# Engineering a nanobody against an Immunity protein 35 domain-containing protein

The target is an Immunity protein 35 domain-containing protein from Alphaproteobacteria.

Target sequence: MNEETATAAFTAFLVRKQTALGEELGRVPIPAERLSAGWAFYYQSSAYLETGNFGDQLVGLGPAVIKDDGTVIEGGSLDRQPEKLLSREG

Starting nanobody, numbered sequentially: EVQLVESGGGLVQPGGSLRLSCAASGFTLSSHYVSWVRQAPGKGLEWIGRIDTDGTIDYNPSLQSLVTISRDNSKNTLYLQMNSLRAEDTATYYCAREDRRILLLSYWGQGTTVTVSS

Folding the sequences together gives this model.
């Protein structure tokens, strides 16, 4: 899966996640990380991305991994090695 | 290796006080944003406060009158002083460091448990 397709899948995940949380979310502005069989993206509240104020920072978030087969894996704050998320099923 | 180790938790009576410690290794505390976060049984994570690199401390407004964060750079240790504790303050307390590349709290200690009970 190329980066453009993975980014589209991540954007769809982000829309679903912000609806579930009731909080506007944005992508952390860093390059998508290529994994052995997928891509990793990071996200945070749009407010924290704009302000840096601690009250706007969401806690408990982790990487969103788009596997090359199209599966989306949501990591948590302890998933510091997104490569390891590739073994999870969606 | 980045490590954070919390300590100082235990059983305390309502109205009591407790000071928690967070010993950091593998990085310099004064070079990163570091937060105290807690999780009550069966509940989500709640931010308590954050200290930034210049020593500025931001608190959760609902907890600000009950807690004080401080840092001892010579010991590379962060503290959380809690006063006038209530049963609702029963939780596991974590310190966590922001990964500035991804803007997430990504380095967590194991937590220390505070139980407020008669």
């Amino acid at each position: 899966m190329n980066e453009e397709t993975a980014t589209a899948a991540f954007t769809a995940f982000l829309v679903r996640k912000q609806t579930a949380l009731g909080e506007e979310l944005g992508r952390v502005p860093i390059p998508a990380e290529r994994l052995s069989a997928g891509w990793a993206f990071y996200y945070q509240s749009s407010a924290y991305l704009e302000t840096g104020n601690f009250g706007d920072q969401l806690v408990g978030l982790g990487p969103a991994v788009i596997k090359d087969d199209g599966t989306v894996i949501e990591g948590g704050s302890l998933d510091r090695q997104p490569e390891k998320l590739l073994s999870r099923e969606g | 290796e980045v490590q954070l180790v919390e300590s100082g938790g235990g059983l305390v009576q309502p109205g009591g006080s407790l000071r928690l410690s967070c010993a950091a290794s593998g990085f310099t505390l004064s070079s990163h944003y570091v937060s105290w976060v807690r999780q009550a049984p069966g509940k989500g994570l709640e931010w308590i406060g954050r200290i930034d690199t210049d020593g500025t401390i931001d608190y959760n407004p609902s907890l600000q009158s009950l807690v004080t964060i401080s840092r001892d750079n010579s010991k590379n240790t962060l503290y959380l002083q809690m006063n006038s504790l209530r049963a609702e303050d029963t939780a596991t307390y974590y310190c966590a460091r922001e990964d500035r590349r991804i803007l997430l709290l990504s380095y967590w200690g194991q937590g220390t448990t505070v139980t407020v009970s008669s």

All structures and binding effects here are computed, not measured.

## R50→F + D58→L + Y59→H

All told, this mutant is predicted to bind about as strongly as the starting design, which remains the baseline. In CDR2, F50 keeps R50's packing on target F54 but loses its hydrogen bonds to target Y48 and the G52 backbone. Binder L58 only grazes F54, and H59 makes no steady contact. New packing from binder Y33, W47 and E98 may compensate.

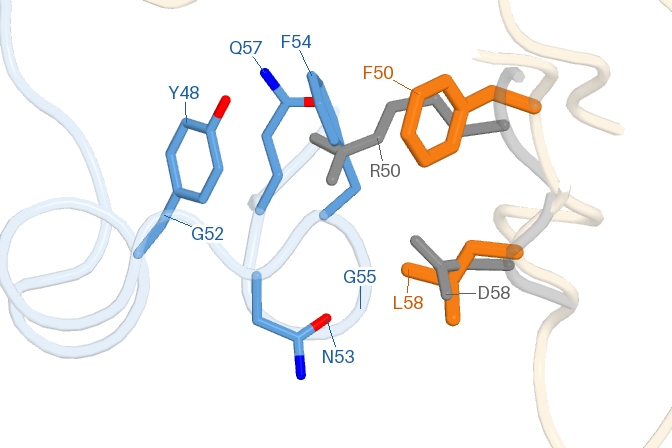
R50→F + D58→L near target Y48 and F54, with old side chains gray, new ones orange and target residues blue. These views use one predicted model apiece and draw its polar contacts as dashes; the description keeps to bonds found in a majority of the models.

## R50→I + L105→D + S106→D

According to the prediction, these swaps make the binder worse at holding the target. No reliable complex emerges. Placing a charge where binder L105 meets the nonpolar target V59 is plausibly costly, although any of the three could be responsible.

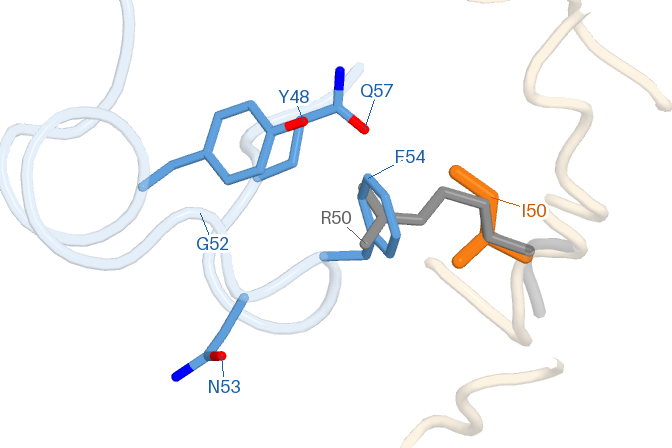
R50→I near target Y48, G52 and F54.

## S106→V

The computed change in binding for S106→V is a decrease. Valine still rests against target R80, but this CDR3 position loses its backbone hydrogen bond to that residue. A branched side chain may shift the main chain out of alignment.

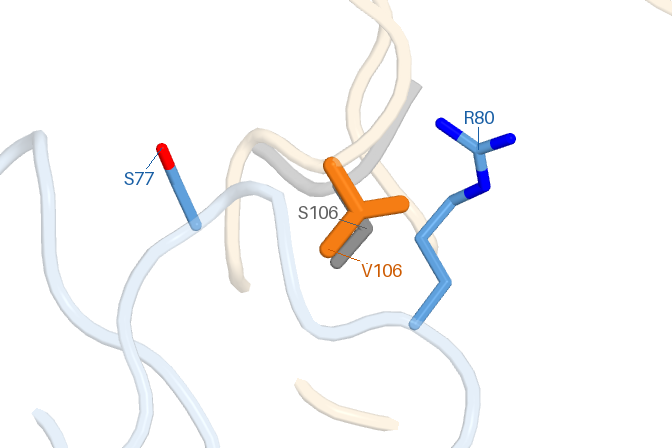
S106→V beside target S77 and R80.

## R50→W + D58→S + E98→T

If the binder undergoes these swaps, its complex is expected to form far less readily. Binder R50 and E98 both hydrogen-bond to target Y48, and E98 also reaches target Q57. Replacing both may dismantle that network, but the mutant's placement is uncertain.

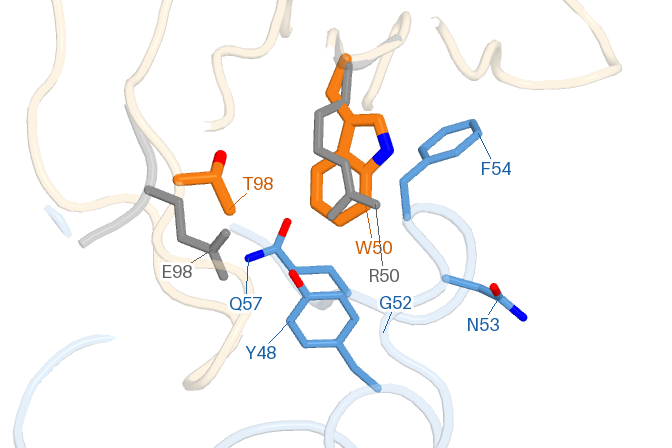
R50→W + E98→T overlaid on the baseline pose, near target Y48, F54 and Q57.

## I102→M

For I102→M, the predicted outcome is a large loss of affinity. Binder I102 lies against target Y42, whereas the mutant finds no well-defined position. Both side chains are hydrophobic, so isoleucine's compact, branched shape probably matters.

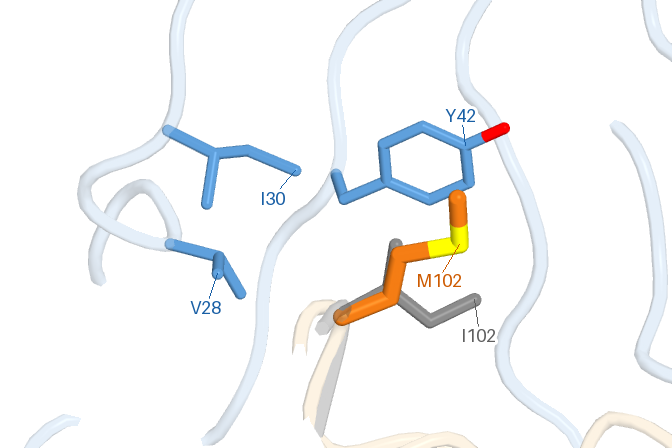
I102→M beside target V28, I30 and Y42.

## S106→F

Overall, the S106→F mutant is modelled to bind more weakly. The ring reaches target P63, S77 and D79 as well as R80, yet the backbone hydrogen bond disappears, as with valine. Broader contact apparently does not repay the disturbance.

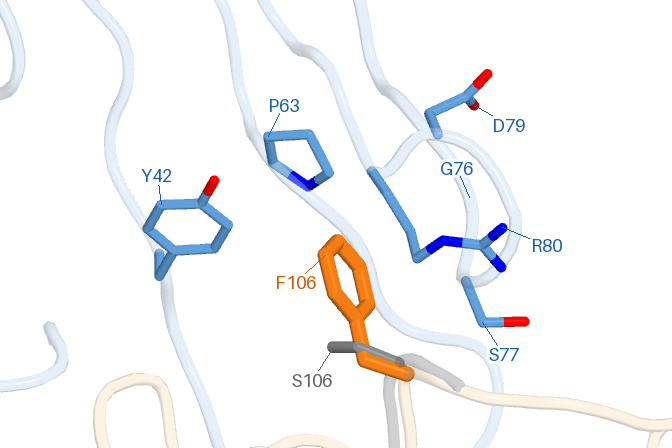
S106→F among target P63, S77, D79 and R80.

## Y33→I + D58→N + L105→Y

According to the prediction, these swaps make the binder far better at holding the target, and the mutant becomes the baseline. Binder Y105 keeps leucine's contact with target V59 and extends to Q57. Binder N58 still meets target F54, while I33 in CDR1 has no steady partner.

Framework residues V37 and W47 gain contact with target V59 and G55, respectively, although binder R50 and E98 lose their hydrogen bonds to target Y48. Tyrosine's broad ring is an attractive explanation, but no mutant isolates it.

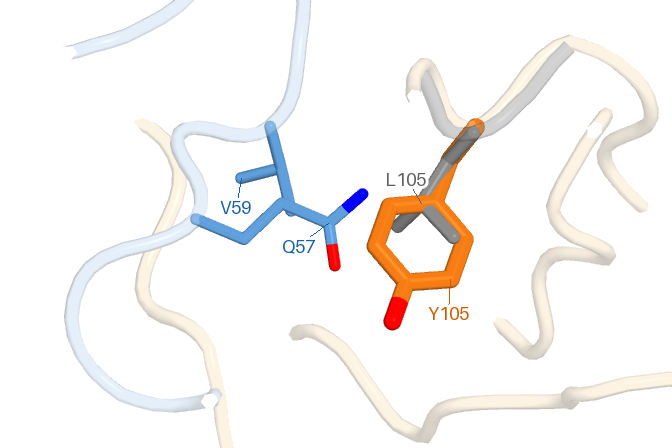
L105→Y beside target Q57 and V59.

## N58→A + E98→I + S106→Y

The computed change in binding here is a large decrease, with no dependable structure to inspect. Isoleucine cannot reproduce binder E98's hydrogen bond to target Q57, alanine offers target F54 less surface, and tyrosine may crowd target R80.

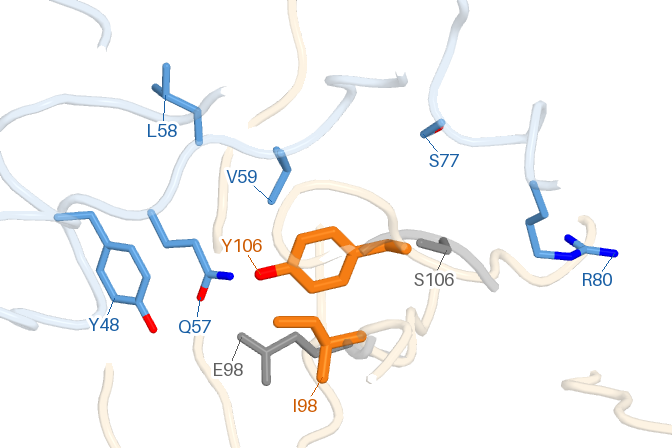
E98→I + S106→Y overlaid on the baseline pose, near target Q57 and R80.

## Y105→I + Y107→L

With these swaps, the complex is expected to form far less readily. The baseline sets Y105 against target Q57 and V59, and Y107 against target R80. Flat rings may suit glutamine and arginine better than aliphatic groups do, though the new contacts remain unresolved.

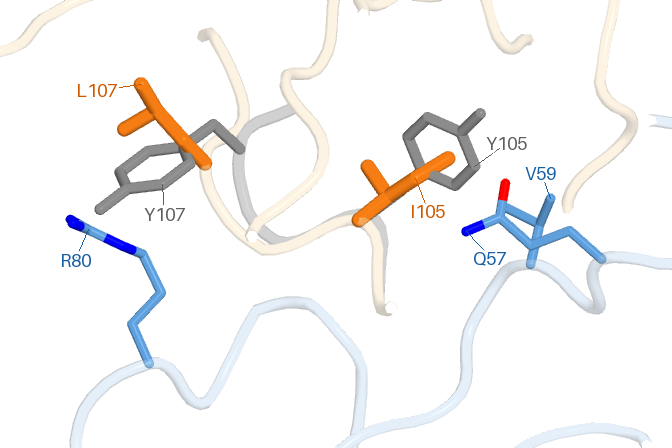
Y105→I + Y107→L near target Q57, V59 and R80.

## E98→L + S106→Y

The predicted outcome for this pair is a large loss of affinity. Docking is again uncertain, this time with binder N58 intact. Losing the hydrogen bond from binder E98 to target Q57, adding bulk beside target R80, or both could explain it.

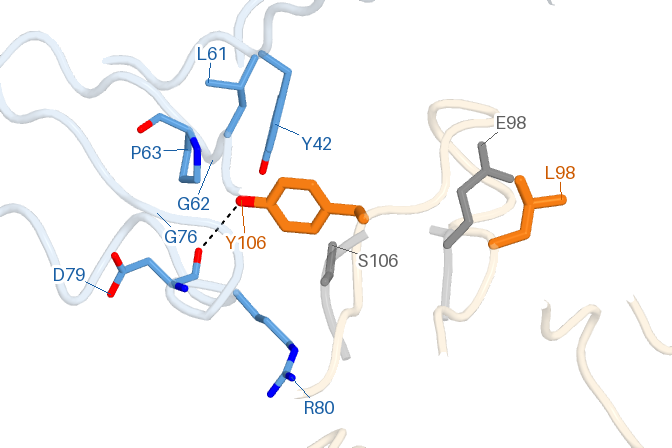
E98→L + S106→Y, shown with target P63, D79 and R80.

## R101→K + Y105→N

All told, this mutant is predicted to bind far more weakly, and its pose is unreliable. Lysine preserves the charge of binder R101, which contacts target I30. Asparagine is the more drastic swap, probably covering less of target Q57 and V59, but the effects cannot be separated.

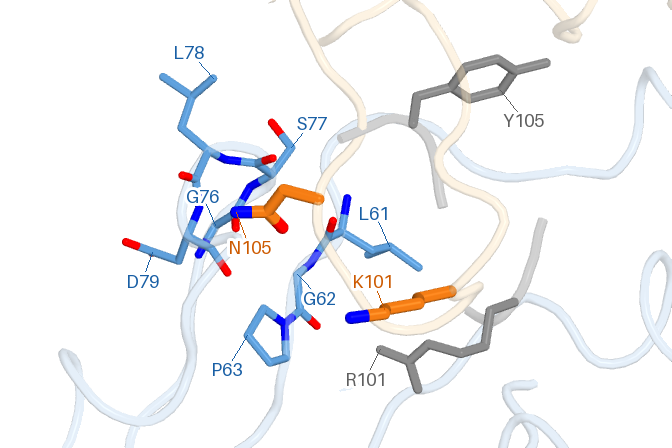
R101→K + Y105→N overlaid on the baseline pose, with target L61, P63 and S77.

## R50→F + E98→Q + S106→Y

By prediction, these swaps leave the binder far worse at holding the target. No clear binding geometry emerges. Glutamine could in principle still hydrogen-bond to target Q57, so keeping binder position 98 polar is insufficient here. Every mutant with S106→Y so far also replaces E98, leaving both under suspicion.

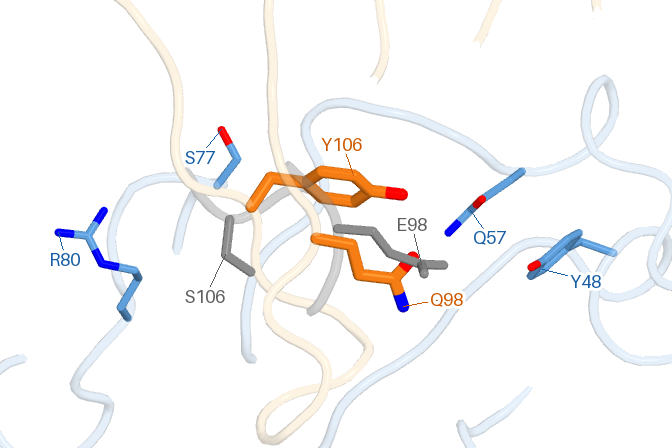
E98→Q + S106→Y overlaid on the baseline pose, near target Y48, Q57 and R80.

## I102→V + L104→F

Computed binding decreases sharply for this pair, and the complex is poorly defined. Valine shortens the side chain facing target Y42, while phenylalanine enlarges the one against target L61 and G62. As with I102→M, fit seems to matter beyond hydrophobicity.

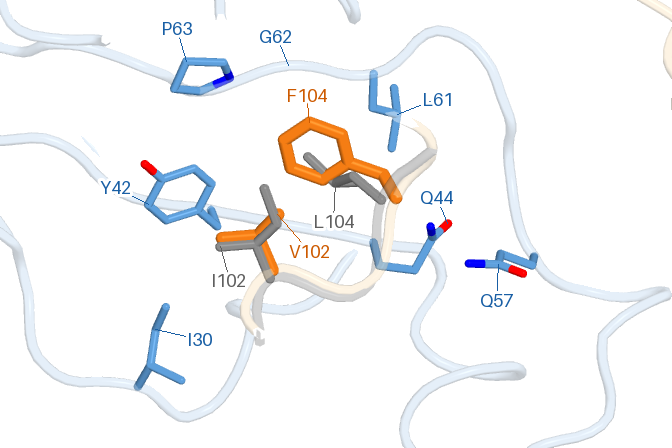
I102→V + L104→F near target Y42, L61 and G62.

## S31→D + R50→G

If the binder undergoes these swaps, its complex is expected to form more readily, so both enter the baseline. Binder D31 has no steady target contact, and G50 only brushes target F54. However, binder I33 and D52 now press against F54, and binder N58 hydrogen-bonds to target N53. Removing the long arginine may let its neighbors approach, although D31 could also contribute.

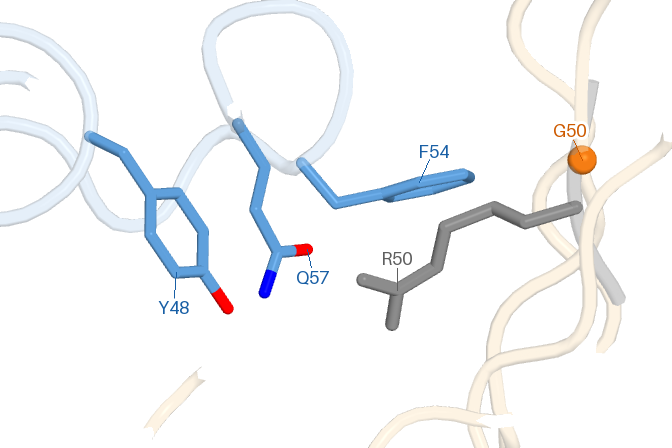
R50→G near target Y48, F54 and Q57.

## D52→G

For D52→G, the predicted outcome is a gain of affinity, and the swap joins the baseline. Aspartate packs against target F54, whereas glycine scarcely reaches it, so the contacts do not explain the gain. Removing a charge beside a nonpolar ring, or freeing the CDR2 backbone, might help.

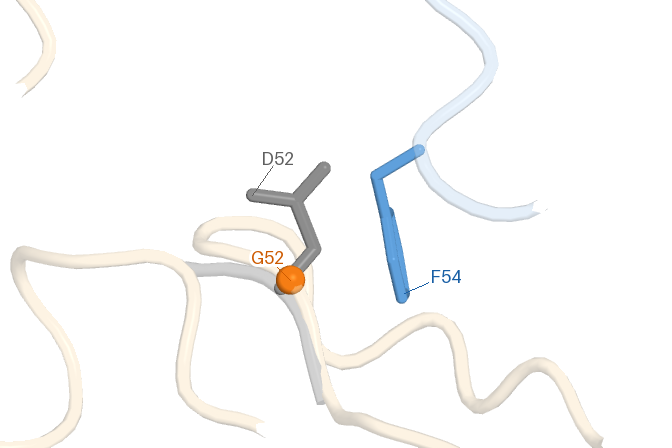
D52→G beside target F54.

## I33→M + R101→E + S106→H

Overall, this mutant is modelled to bind far more weakly. Yet binder M33 adds contact with target Y48, and H106 keeps the backbone hydrogen bond to target R80 while adding a bond to the backbone of target S77. Against this, binder N58 loses its hold on target N53 and G55. That loss, or the charge reversal at the lightly engaged binder position 101, may outweigh the additions.

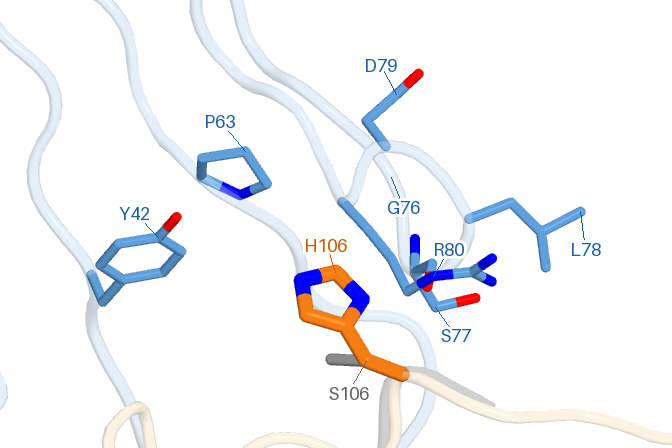
S106→H near target S77 and R80.

## I33→L + N58→Y + Y105→L

According to the prediction, these swaps make the binder far worse at holding the target. Packing on target F54, Q57 and V59 survives, but binder position 58 loses its hydrogen bond to target N53 and its contact with G55, and position 105 loses its hydrogen bond to target Q57. A regained bond between binder W108 and target S77 apparently cannot compensate.

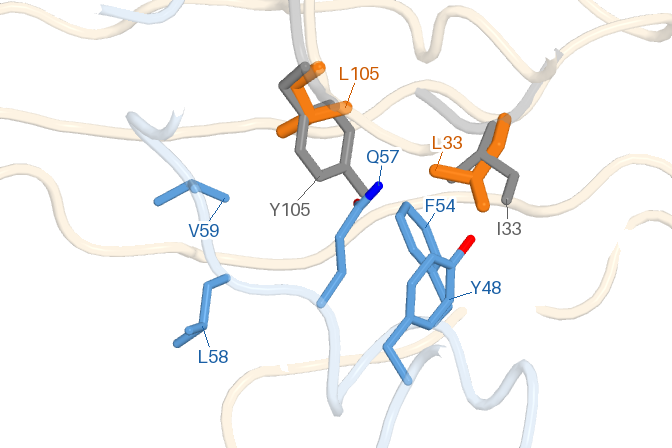
I33→L + Y105→L near target F54, Q57 and V59.

## S31→D + Y33→I + R50→G + D52→G + D58→N + L105→Y

The best design is the baseline reached with D52→G. It carries these six swaps, has a confidently modelled interface, and is predicted to bind far more strongly than the starting nanobody.

Final sequence: EVQLVESGGGLVQPGGSLRLSCAASGFTLSDHIVSWVRQAPGKGLEWIGGIGTDGTINYNPSLQSLVTISRDNSKNTLYLQMNSLRAEDTATYYCAREDRRILLYSYWGQGTTVTVSS

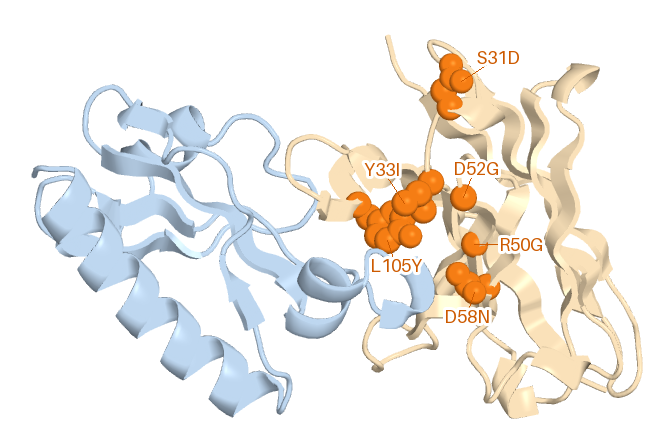
The final complex, with the target pale blue, the binder pale orange and the changed side chains as orange spheres.

## What this target wants from a binder

The predictions favor a closely fitted hydrophobic CDR3: I102 against target Y42, L104 against target Y42, L61 and G62, and L103 against target V28 and Y48, with its backbone bonded to target Q44 and Q57. They favor keeping the binder's hydrogen-bonding side chains too: E98 for target Y48 and Q57, Y105 for target Q57, and N58 for target N53.

Around target F54, the preferred binder has glycines at 50 and 52, with I33, W47 and N58 supplying the packing. Binder V37, L45, W47 and Y105 surround target V59, S106 and Y107 hold target R80, and W108 covers target S77 and L78.

The predictions argue against enlarging binder S106 or reshaping I102 and, from combined swaps only, against replacing E98, L104, Y105 or Y107. Extra contacts alone are a poor guide, since a smaller side chain sometimes gives the better modelled complex.